User: How does a nanobody grip a surface where hydrophobic side chains lie among charged ones? My target, a PII-like signaling protein from Bacteroidia, has a mostly helical site that mixes leucine, isoleucine and tyrosine with lysine, arginine and aspartate.

Target: MNLSGRVKKLVIIVGESDKVYQRPLFEAVIYAAKKYKMSGVTVTRGVLSYGEKSLLHSSKIFALSEDKPMIITLVDVEDRLKDFALIINRLLDKAGAGGLITLEDVEVLRYGEHYD

Starting nanobody: EVQLVESGGGLVQPGGSLTLSCAASGSISRFYSMAWYRQAPGKKRELVAEIDILDDTTYMDSVKGRFTISRDNAKNSVYLQMNSLRAEDTAVYYCAAYRLNGGKKILSHWGQGTLVTVSS

Backbone model:
Amino acid sequence: MNLSGRVKKLVIIVGESDKVYQRPLFEAVIYAAKKYKMSGVTVTRGVLSYGEKSLLHSSKIFALSEDKPMIITLVDVEDRLKDFALIINRLLDKAGAGGLITLEDVEVLRYGEHYD
Amino acid sequence: EVQLVESGGGLVQPGGSLTLSCAASGSISRFYSMAWYRQAPGKKRELVAEIDILDDTTYMDSVKGRFTISRDNAKNSVYLQMNSLRAEDTAVYYCAAYRLNGGKKILSHWGQGTLVTVSS
């Protein structure tokens, strides 16, 4: 698939130690993207984060997450990303993970097929 | 245009086993889930088993522990292993596929069915 022009970018943020099906949640997301033949996926590891979950720890104190954030980025056409978001929401629910999923407009200036 | 073709039906005695196969004419990775339905004479068609793209499976209560749905993406095939068959399992079994369209689950494809008869 040659991706070009105005499309969307989906960003998924989950914890490195979140798990589903007895495997890391971020790995499960990558596998789902490959199975559903998404145009591509990039994962980066953040060094530090906090969110709503860290404010609601059992001790009810403000704490930085010991868990490093994994930032998963996909660029594809909007309908494909909406389909994928449905699949990912199911993974997050199964993992009991909070996570964050955002969608934004982007313009693709170049997309090449992977050779090898 | 993907077509689904079932095979493996037949006559079997109670307590016996059968494996149903559903071969797709194209890649099944485009589908959100694949399912087996069955329809006994005079009854409504009912969902027997479903396997989704995450390999999660769902079974109707009466077949849990006896039936197993599985998928082989390389062969574009879905299987239903049926063990400990009972007379009430007698039906025409249909392969079905669901796709997503803008976040909605849609039943998009049916096979023509394969007959399973369980009788002594």

Advisor: It has to cover nonpolar surface while leaving each charge either a partner or access to water. All structures and binding outcomes here are computed from modelled interfaces, not measured.

With each chain numbered sequentially, the nanobody starts with Tyr32 in CDR1, Ile53 and Leu54 in CDR2, and Leu100 in CDR3 around the target's Ile87. Its Asp52, Asp55 and Asp56 pair with basic target residues, and its CDR3 backbone hydrogen-bonds to the target's Asp83. This is our initial working design.

User: So if I introduce Ser29Trp, does binding go down?

Advisor: Yes, predicted binding drops sharply. Ser29 in CDR1 only grazes the target's Lys35, Tyr36 and Lys37, and with tryptophan there is no reliable bound arrangement. The bulky ring may not fit at this edge.

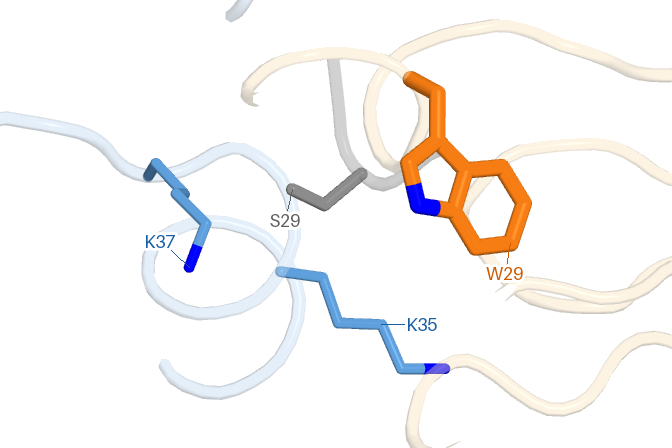
Ser29Trp overlaid on the earlier pose near target Lys35 and Lys37, with the old side chain gray, the new one orange and target residues blue. The close-ups each come from a single predicted structure, whose polar contacts are dashed; the text follows the consensus of the predictions, so the two can differ.

User: Does Ile53Gln favour binding or disfavour it?

Advisor: It strongly disfavours it in the prediction. Ile53 rests against the target's Lys35, Tyr36 and Ile87, whereas the glutamine design cannot be placed with confidence. A polar amide is probably a poor substitute for hydrocarbon between a ring and an aliphatic side chain.

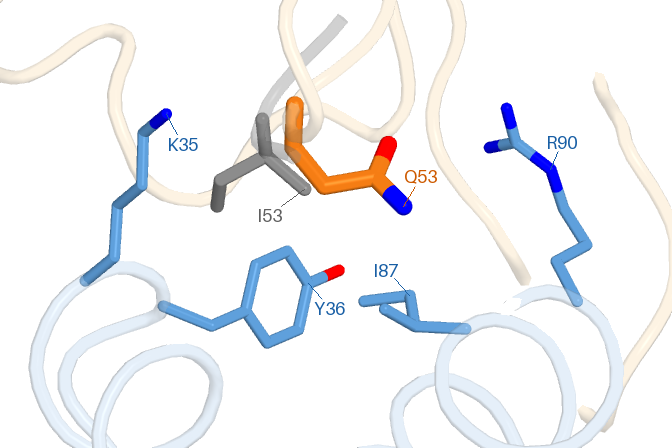
Ile53Gln beside target Lys35, Tyr36, Ile87 and Arg90.

User: Is the Arg30Glu variant a weaker or stronger partner for the target?

Advisor: Stronger, the prediction suggests. Arg30 in CDR1 brushes the target's Tyr36, and glutamate lightly touches Lys35, Tyr36 and Lys37. Neither makes firm contact, so the likely benefit is electrostatic: a negative charge replaces a positive one near two lysines. Arg30Glu joins the working design.

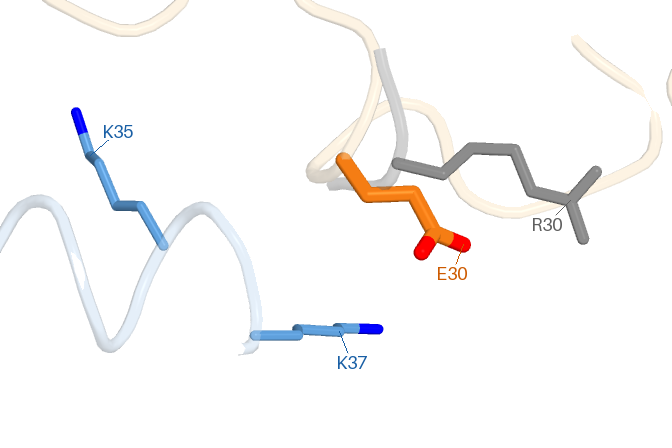
Arg30Glu near target Lys35 and Lys37.

User: What does Tyr32Glu do to binding?

Advisor: It greatly weakens predicted binding. Tyr32 lies against the target's Leu86 and Ile87 and hydrogen-bonds to Arg90. Glutamate trades all that for a salt bridge to Arg90, while the binder's Asp56 loses its own bridge to that arginine. The binder's Leu54 gains contact with target Ala32, but apparently this cannot repay the loss of the ring's packing.

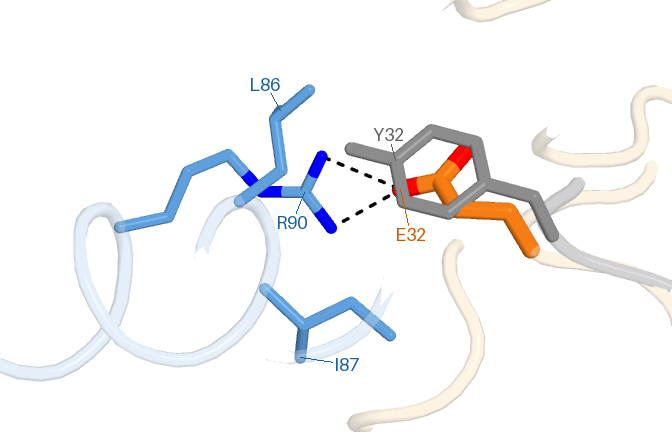
Tyr32Glu with target Leu86, Ile87 and Arg90.

User: If I introduce Asn101Val, does binding go down?

Advisor: Yes, it is predicted to fall steeply. Asn101 in CDR3 skims the target's Asp79 and Asp83, and valine skims only Asp83. So small a change in contacts does not explain the loss.

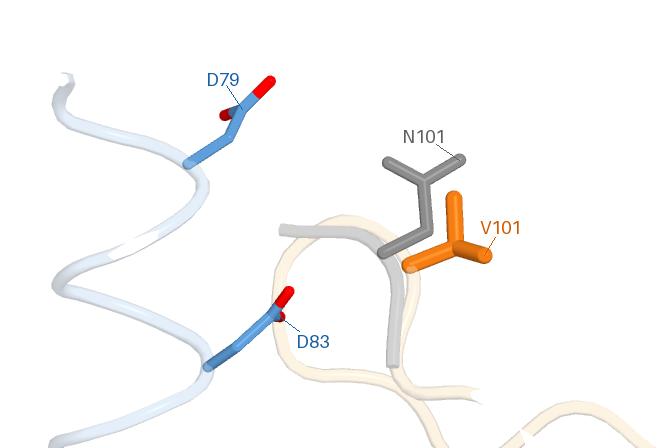
Asn101Val near target Asp79 and Asp83.

User: Does Asn101Gly favour binding or disfavour it?

Advisor: It disfavours it, as modelled. Glycine gains a backbone hydrogen bond to the target's Asp83, but neighbouring Gly102 loses its own, and the binder's Tyr32 comes away from target Leu86. The loop may rearrange, giving up more than it gains.

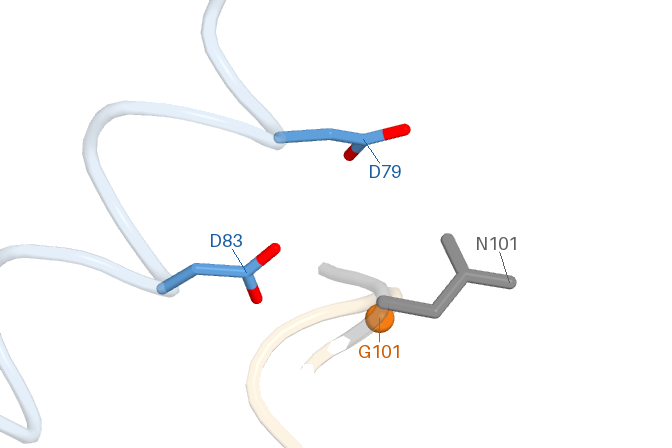
Asn101Gly near target Asp79 and Asp83.

User: Is the Ile53Val design a weaker or stronger partner?

Advisor: Weaker, by prediction. In the working design, Ile53 makes a backbone hydrogen bond to the target's Lys35 and touches Tyr36 and Ile87. Valine keeps the bond and the Ile87 contact but no longer reaches Tyr36. Together with the glutamine result, this suggests that both reach and nonpolar character matter here.

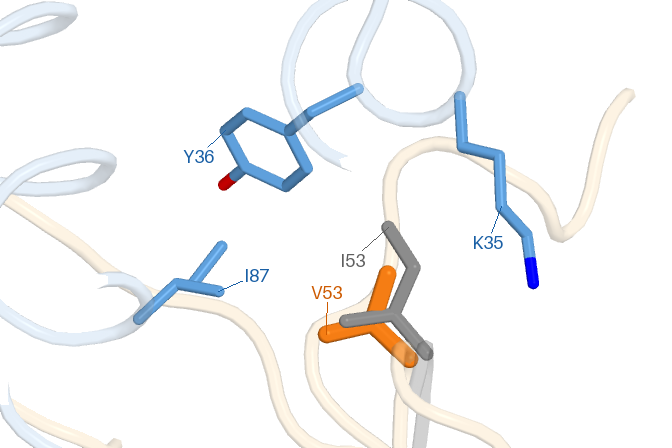
Ile53Val beside target Lys35, Tyr36 and Ile87.

User: What does Gly102Arg do to binding?

Advisor: It weakens computed binding. This CDR3 position keeps its backbone hydrogen bond to the target's Asp83, and arginine adds contact with Asp79, though no salt bridge. Meanwhile the binder's Tyr32 loses target Leu86, so accommodating the long side chain may disturb packing elsewhere.

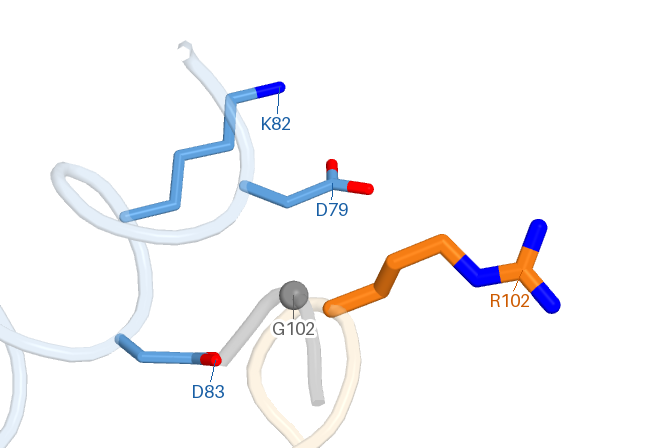
Gly102Arg with target Asp79, Lys82 and Asp83.

User: So if I introduce Leu100Lys, does binding go down?

Advisor: Yes, a large drop is predicted. Leu100 nestles against the target's Asp83, Leu86 and Ile87, and the lysine design has no dependable pose. Although the aspartate is nearby, putting a charge against the two hydrophobic residues probably costs too much.

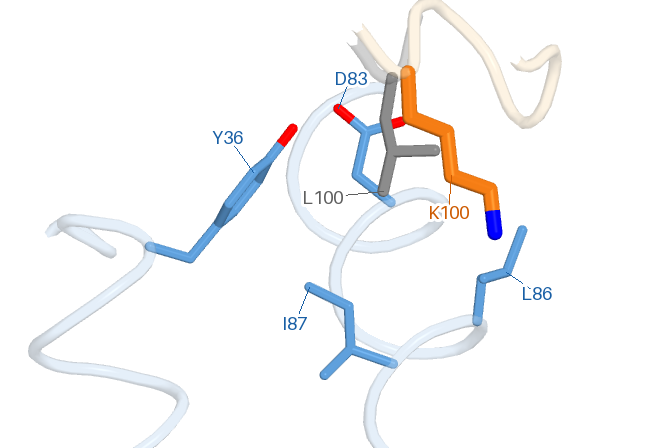
Leu100Lys overlaid on the earlier pose, with target Tyr36, Asp83, Leu86 and Ile87.

User: Does Leu100Val favour binding or disfavour it?

Advisor: It heavily disfavours predicted binding. Leucine's fit against target Asp83, Leu86 and Ile87 gives way to an uncertain placement. Valine is nonpolar too, but may be too short to span that patch.

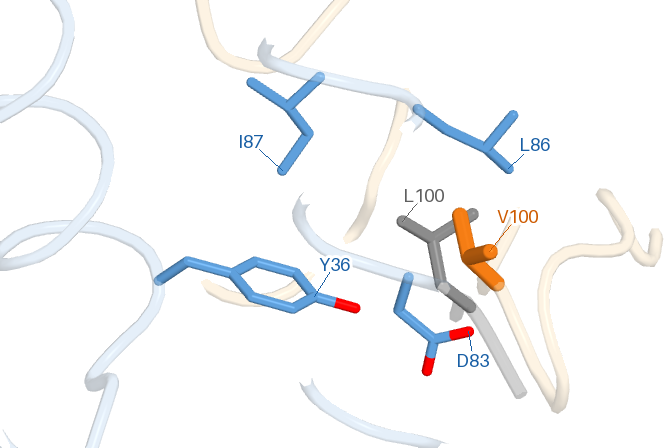
Leu100Val with target Tyr36, Asp83, Leu86 and Ile87.

User: Is the Leu100Ile variant a weaker or stronger partner?

Advisor: Much weaker, according to the prediction. No trustworthy pose emerges to compare with leucine's contacts. Isoleucine has the same volume as leucine but branches closer to the backbone, which suggests that shape matters here beyond size and hydrophobicity.

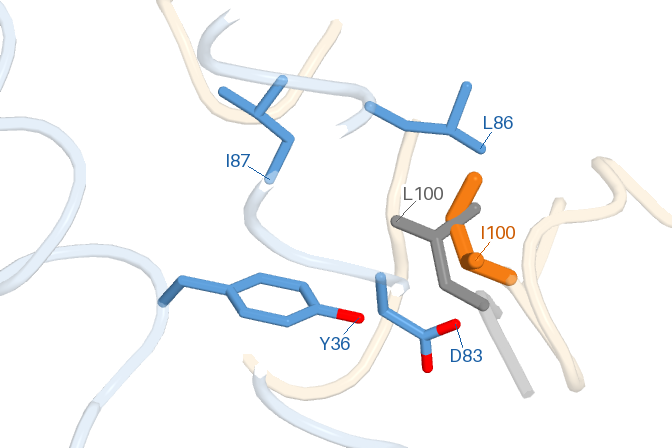
Leu100Ile with target Tyr36, Asp83, Leu86 and Ile87.

User: What does Gly103Asn do to binding?

Advisor: It severely weakens modelled binding. Gly103 in CDR3 hydrogen-bonds through its backbone to the target's Asp83, and with asparagine the complex is poorly defined. Glycine may permit a turn or a close approach that a side chain obstructs.

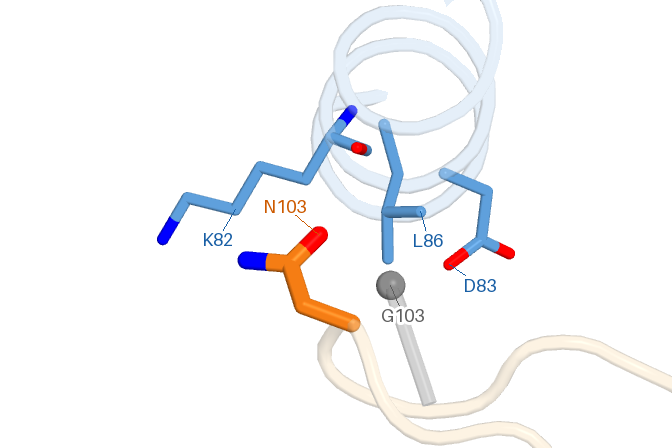
Gly103Asn beside target Lys82, Asp83 and Leu86.

User: If I introduce Asn101His, does binding go down?

Advisor: Yes, it is expected to drop. Histidine keeps asparagine's faint contact with target Asp83 and loses the one with Asp79, which explains little. Since valine, glycine and histidine all fare worse, asparagine may help set the loop's shape.

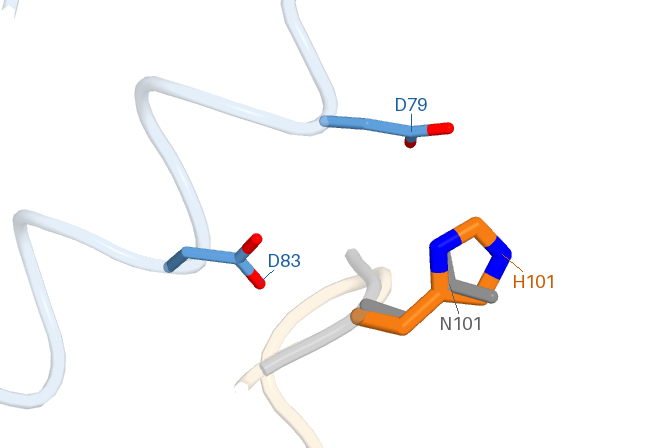
Asn101His near target Asp79 and Asp83.

User: Does Asp52Trp favour binding or disfavour it?

Advisor: It favours it in the prediction. Asp52 in CDR2 forms a salt bridge with the target's Arg90, whereas tryptophan lies against Ile87, Arg90 and Leu91. The binder's Leu54 shifts from target Ile87 to Tyr31, Ala32 and Lys35. Hydrogen bonds are lost from binder Tyr32 to target Arg90 and from the Ile53 backbone to target Lys35, but broader nonpolar burial seems to outweigh the polar losses. The working design is now Arg30Glu+Asp52Trp.

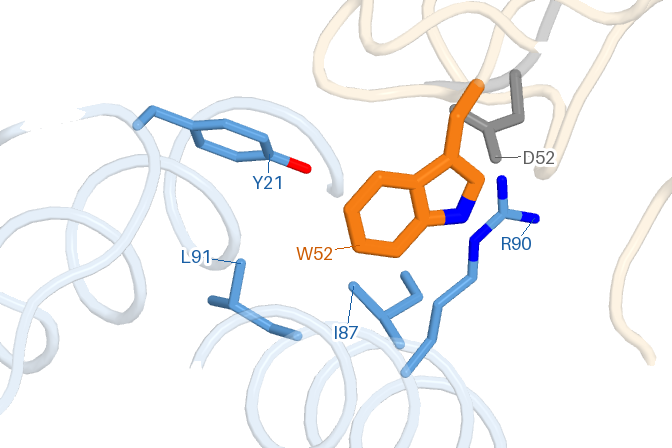
Asp52Trp with target Tyr21, Ile87, Arg90 and Leu91.

User: Does adding Leu100Glu make a weaker or stronger partner?

Advisor: A far weaker one, as computed. Leu100 still sits on target Asp83, Leu86 and Ile87 in the working design, and the glutamate version finds no convincing pose. Its carboxylate would plausibly be both repelled by the aspartate and poorly hydrated beside the other two.

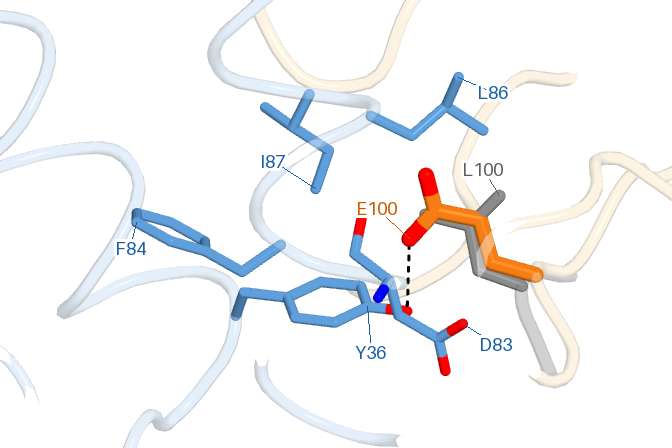
Leu100Glu with target Tyr36, Asp83, Phe84, Leu86 and Ile87.

User: What does Leu100Thr do to binding?

Advisor: It weakens predicted binding by a wide margin. Threonine keeps contact with target Asp83 and Leu86 and adds a hydrogen bond to Tyr36, but loses Ile87. The target's Lys35 gains a backbone hydrogen bond with binder Ile53 and a salt bridge with Asp55, while losing contact with Leu54. These polar gains seem unable to replace leucine's fit.

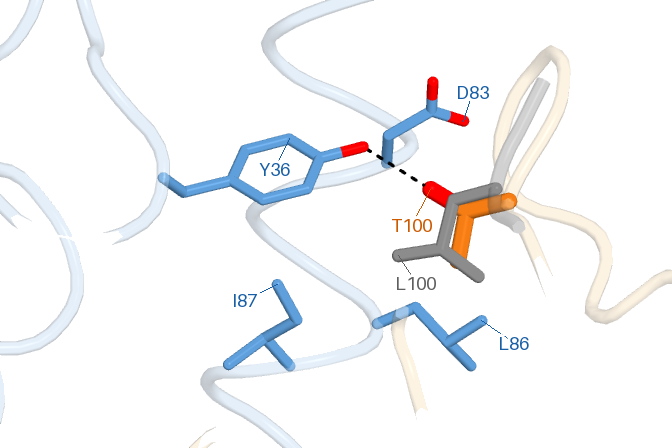
Leu100Thr with target Tyr36, Asp83, Leu86 and Ile87.

User: So if I introduce Trp52Met, does binding go down?

Advisor: Yes, modelled binding drops. Methionine touches the target's Arg90 but gives up tryptophan's contacts with Ile87 and Leu91, and the binder's Asp56 loses its salt bridge to target Lys94. A slender, flexible chain probably cannot cover what the broad ring does.

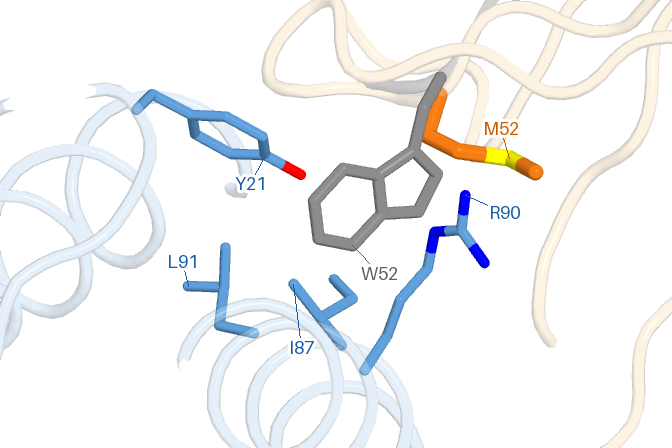
Trp52Met with target Tyr21, Ile87, Arg90 and Leu91.

User: Does Tyr32Leu favour binding or disfavour it?

Advisor: It is predicted to disfavour it strongly. Both side chains touch the target's Ile87, but with leucine the binder's Trp52 loses target Ile87 and Leu91, and its Leu54 loses target Lys35. The tyrosine ring may therefore help position its neighbours, besides making its own contact.

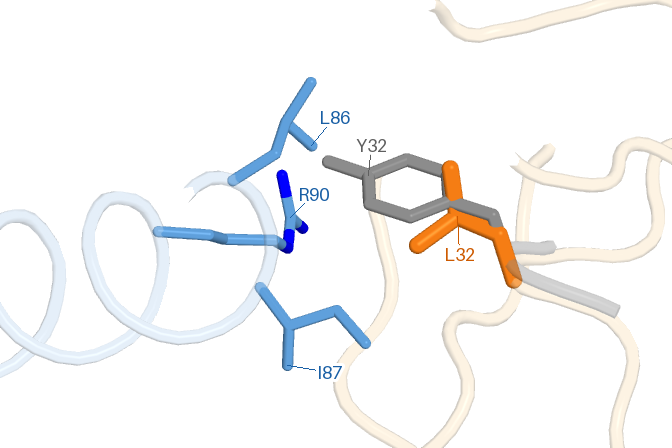
Tyr32Leu with target Leu86, Ile87 and Arg90.

User: Is the Leu100Trp variant a weaker or stronger partner?

Advisor: Far weaker, the prediction suggests. Where leucine fits against target Asp83, Leu86 and Ile87, tryptophan yields no reliable arrangement. The ring is probably too large, consistent with a spot that selects for shape.

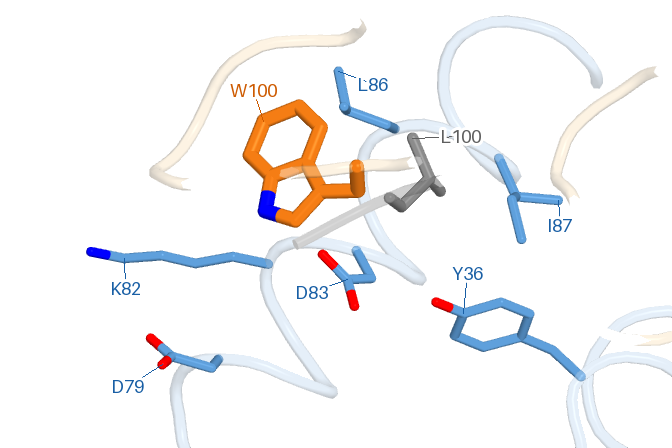
Leu100Trp overlaid on the earlier pose, with target residues including Asp83, Leu86 and Ile87.

User: Which design comes out best overall?

Advisor: Arg30Glu+Asp52Trp, which is predicted to bind far better than the start, with moderate confidence in its modelled interface. In this complex the binder's Glu30 forms a salt bridge with target Lys37.

Final nanobody: EVQLVESGGGLVQPGGSLTLSCAASGSISEFYSMAWYRQAPGKKRELVAEIWILDDTTYMDSVKGRFTISRDNAKNSVYLQMNSLRAEDTAVYYCAAYRLNGGKKILSHWGQGTLVTVSS

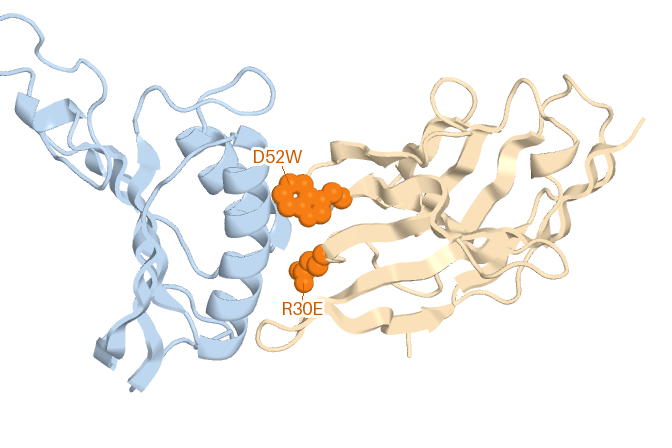
The whole final complex, with the target pale blue, the binder pale orange and the side chains from Arg30Glu+Asp52Trp as orange spheres.

User: What does this target want from a binder?

Advisor: The predictions favour well-fitted nonpolar cover over the target's Leu86, Ile87 and Leu91. On the binder, that means a broad aromatic ring at 52, tyrosine at 32 and specifically leucine at 100. Ile53 and Leu54 extend the cover toward the target helix carrying Lys35 and Tyr36, with isoleucine's full reach preferred at 53.

Around that core, they favour acidic side chains facing lysines: binder Glu30 with target Lys37, and binder Asp56 with target Lys94, although the roles of Asp56 and Leu54 rest on contacts alone. In CDR3 they favour keeping Asn101, Gly102 and Gly103, whose backbones hydrogen-bond to target Asp83.

They argue against bulk at binder position 29, a positive charge at 30, larger residues in place of those glycines, and polar or charged replacements at 32, 53 and 100. In these designs, a new salt bridge or hydrogen bond does not make up for lost hydrophobic packing.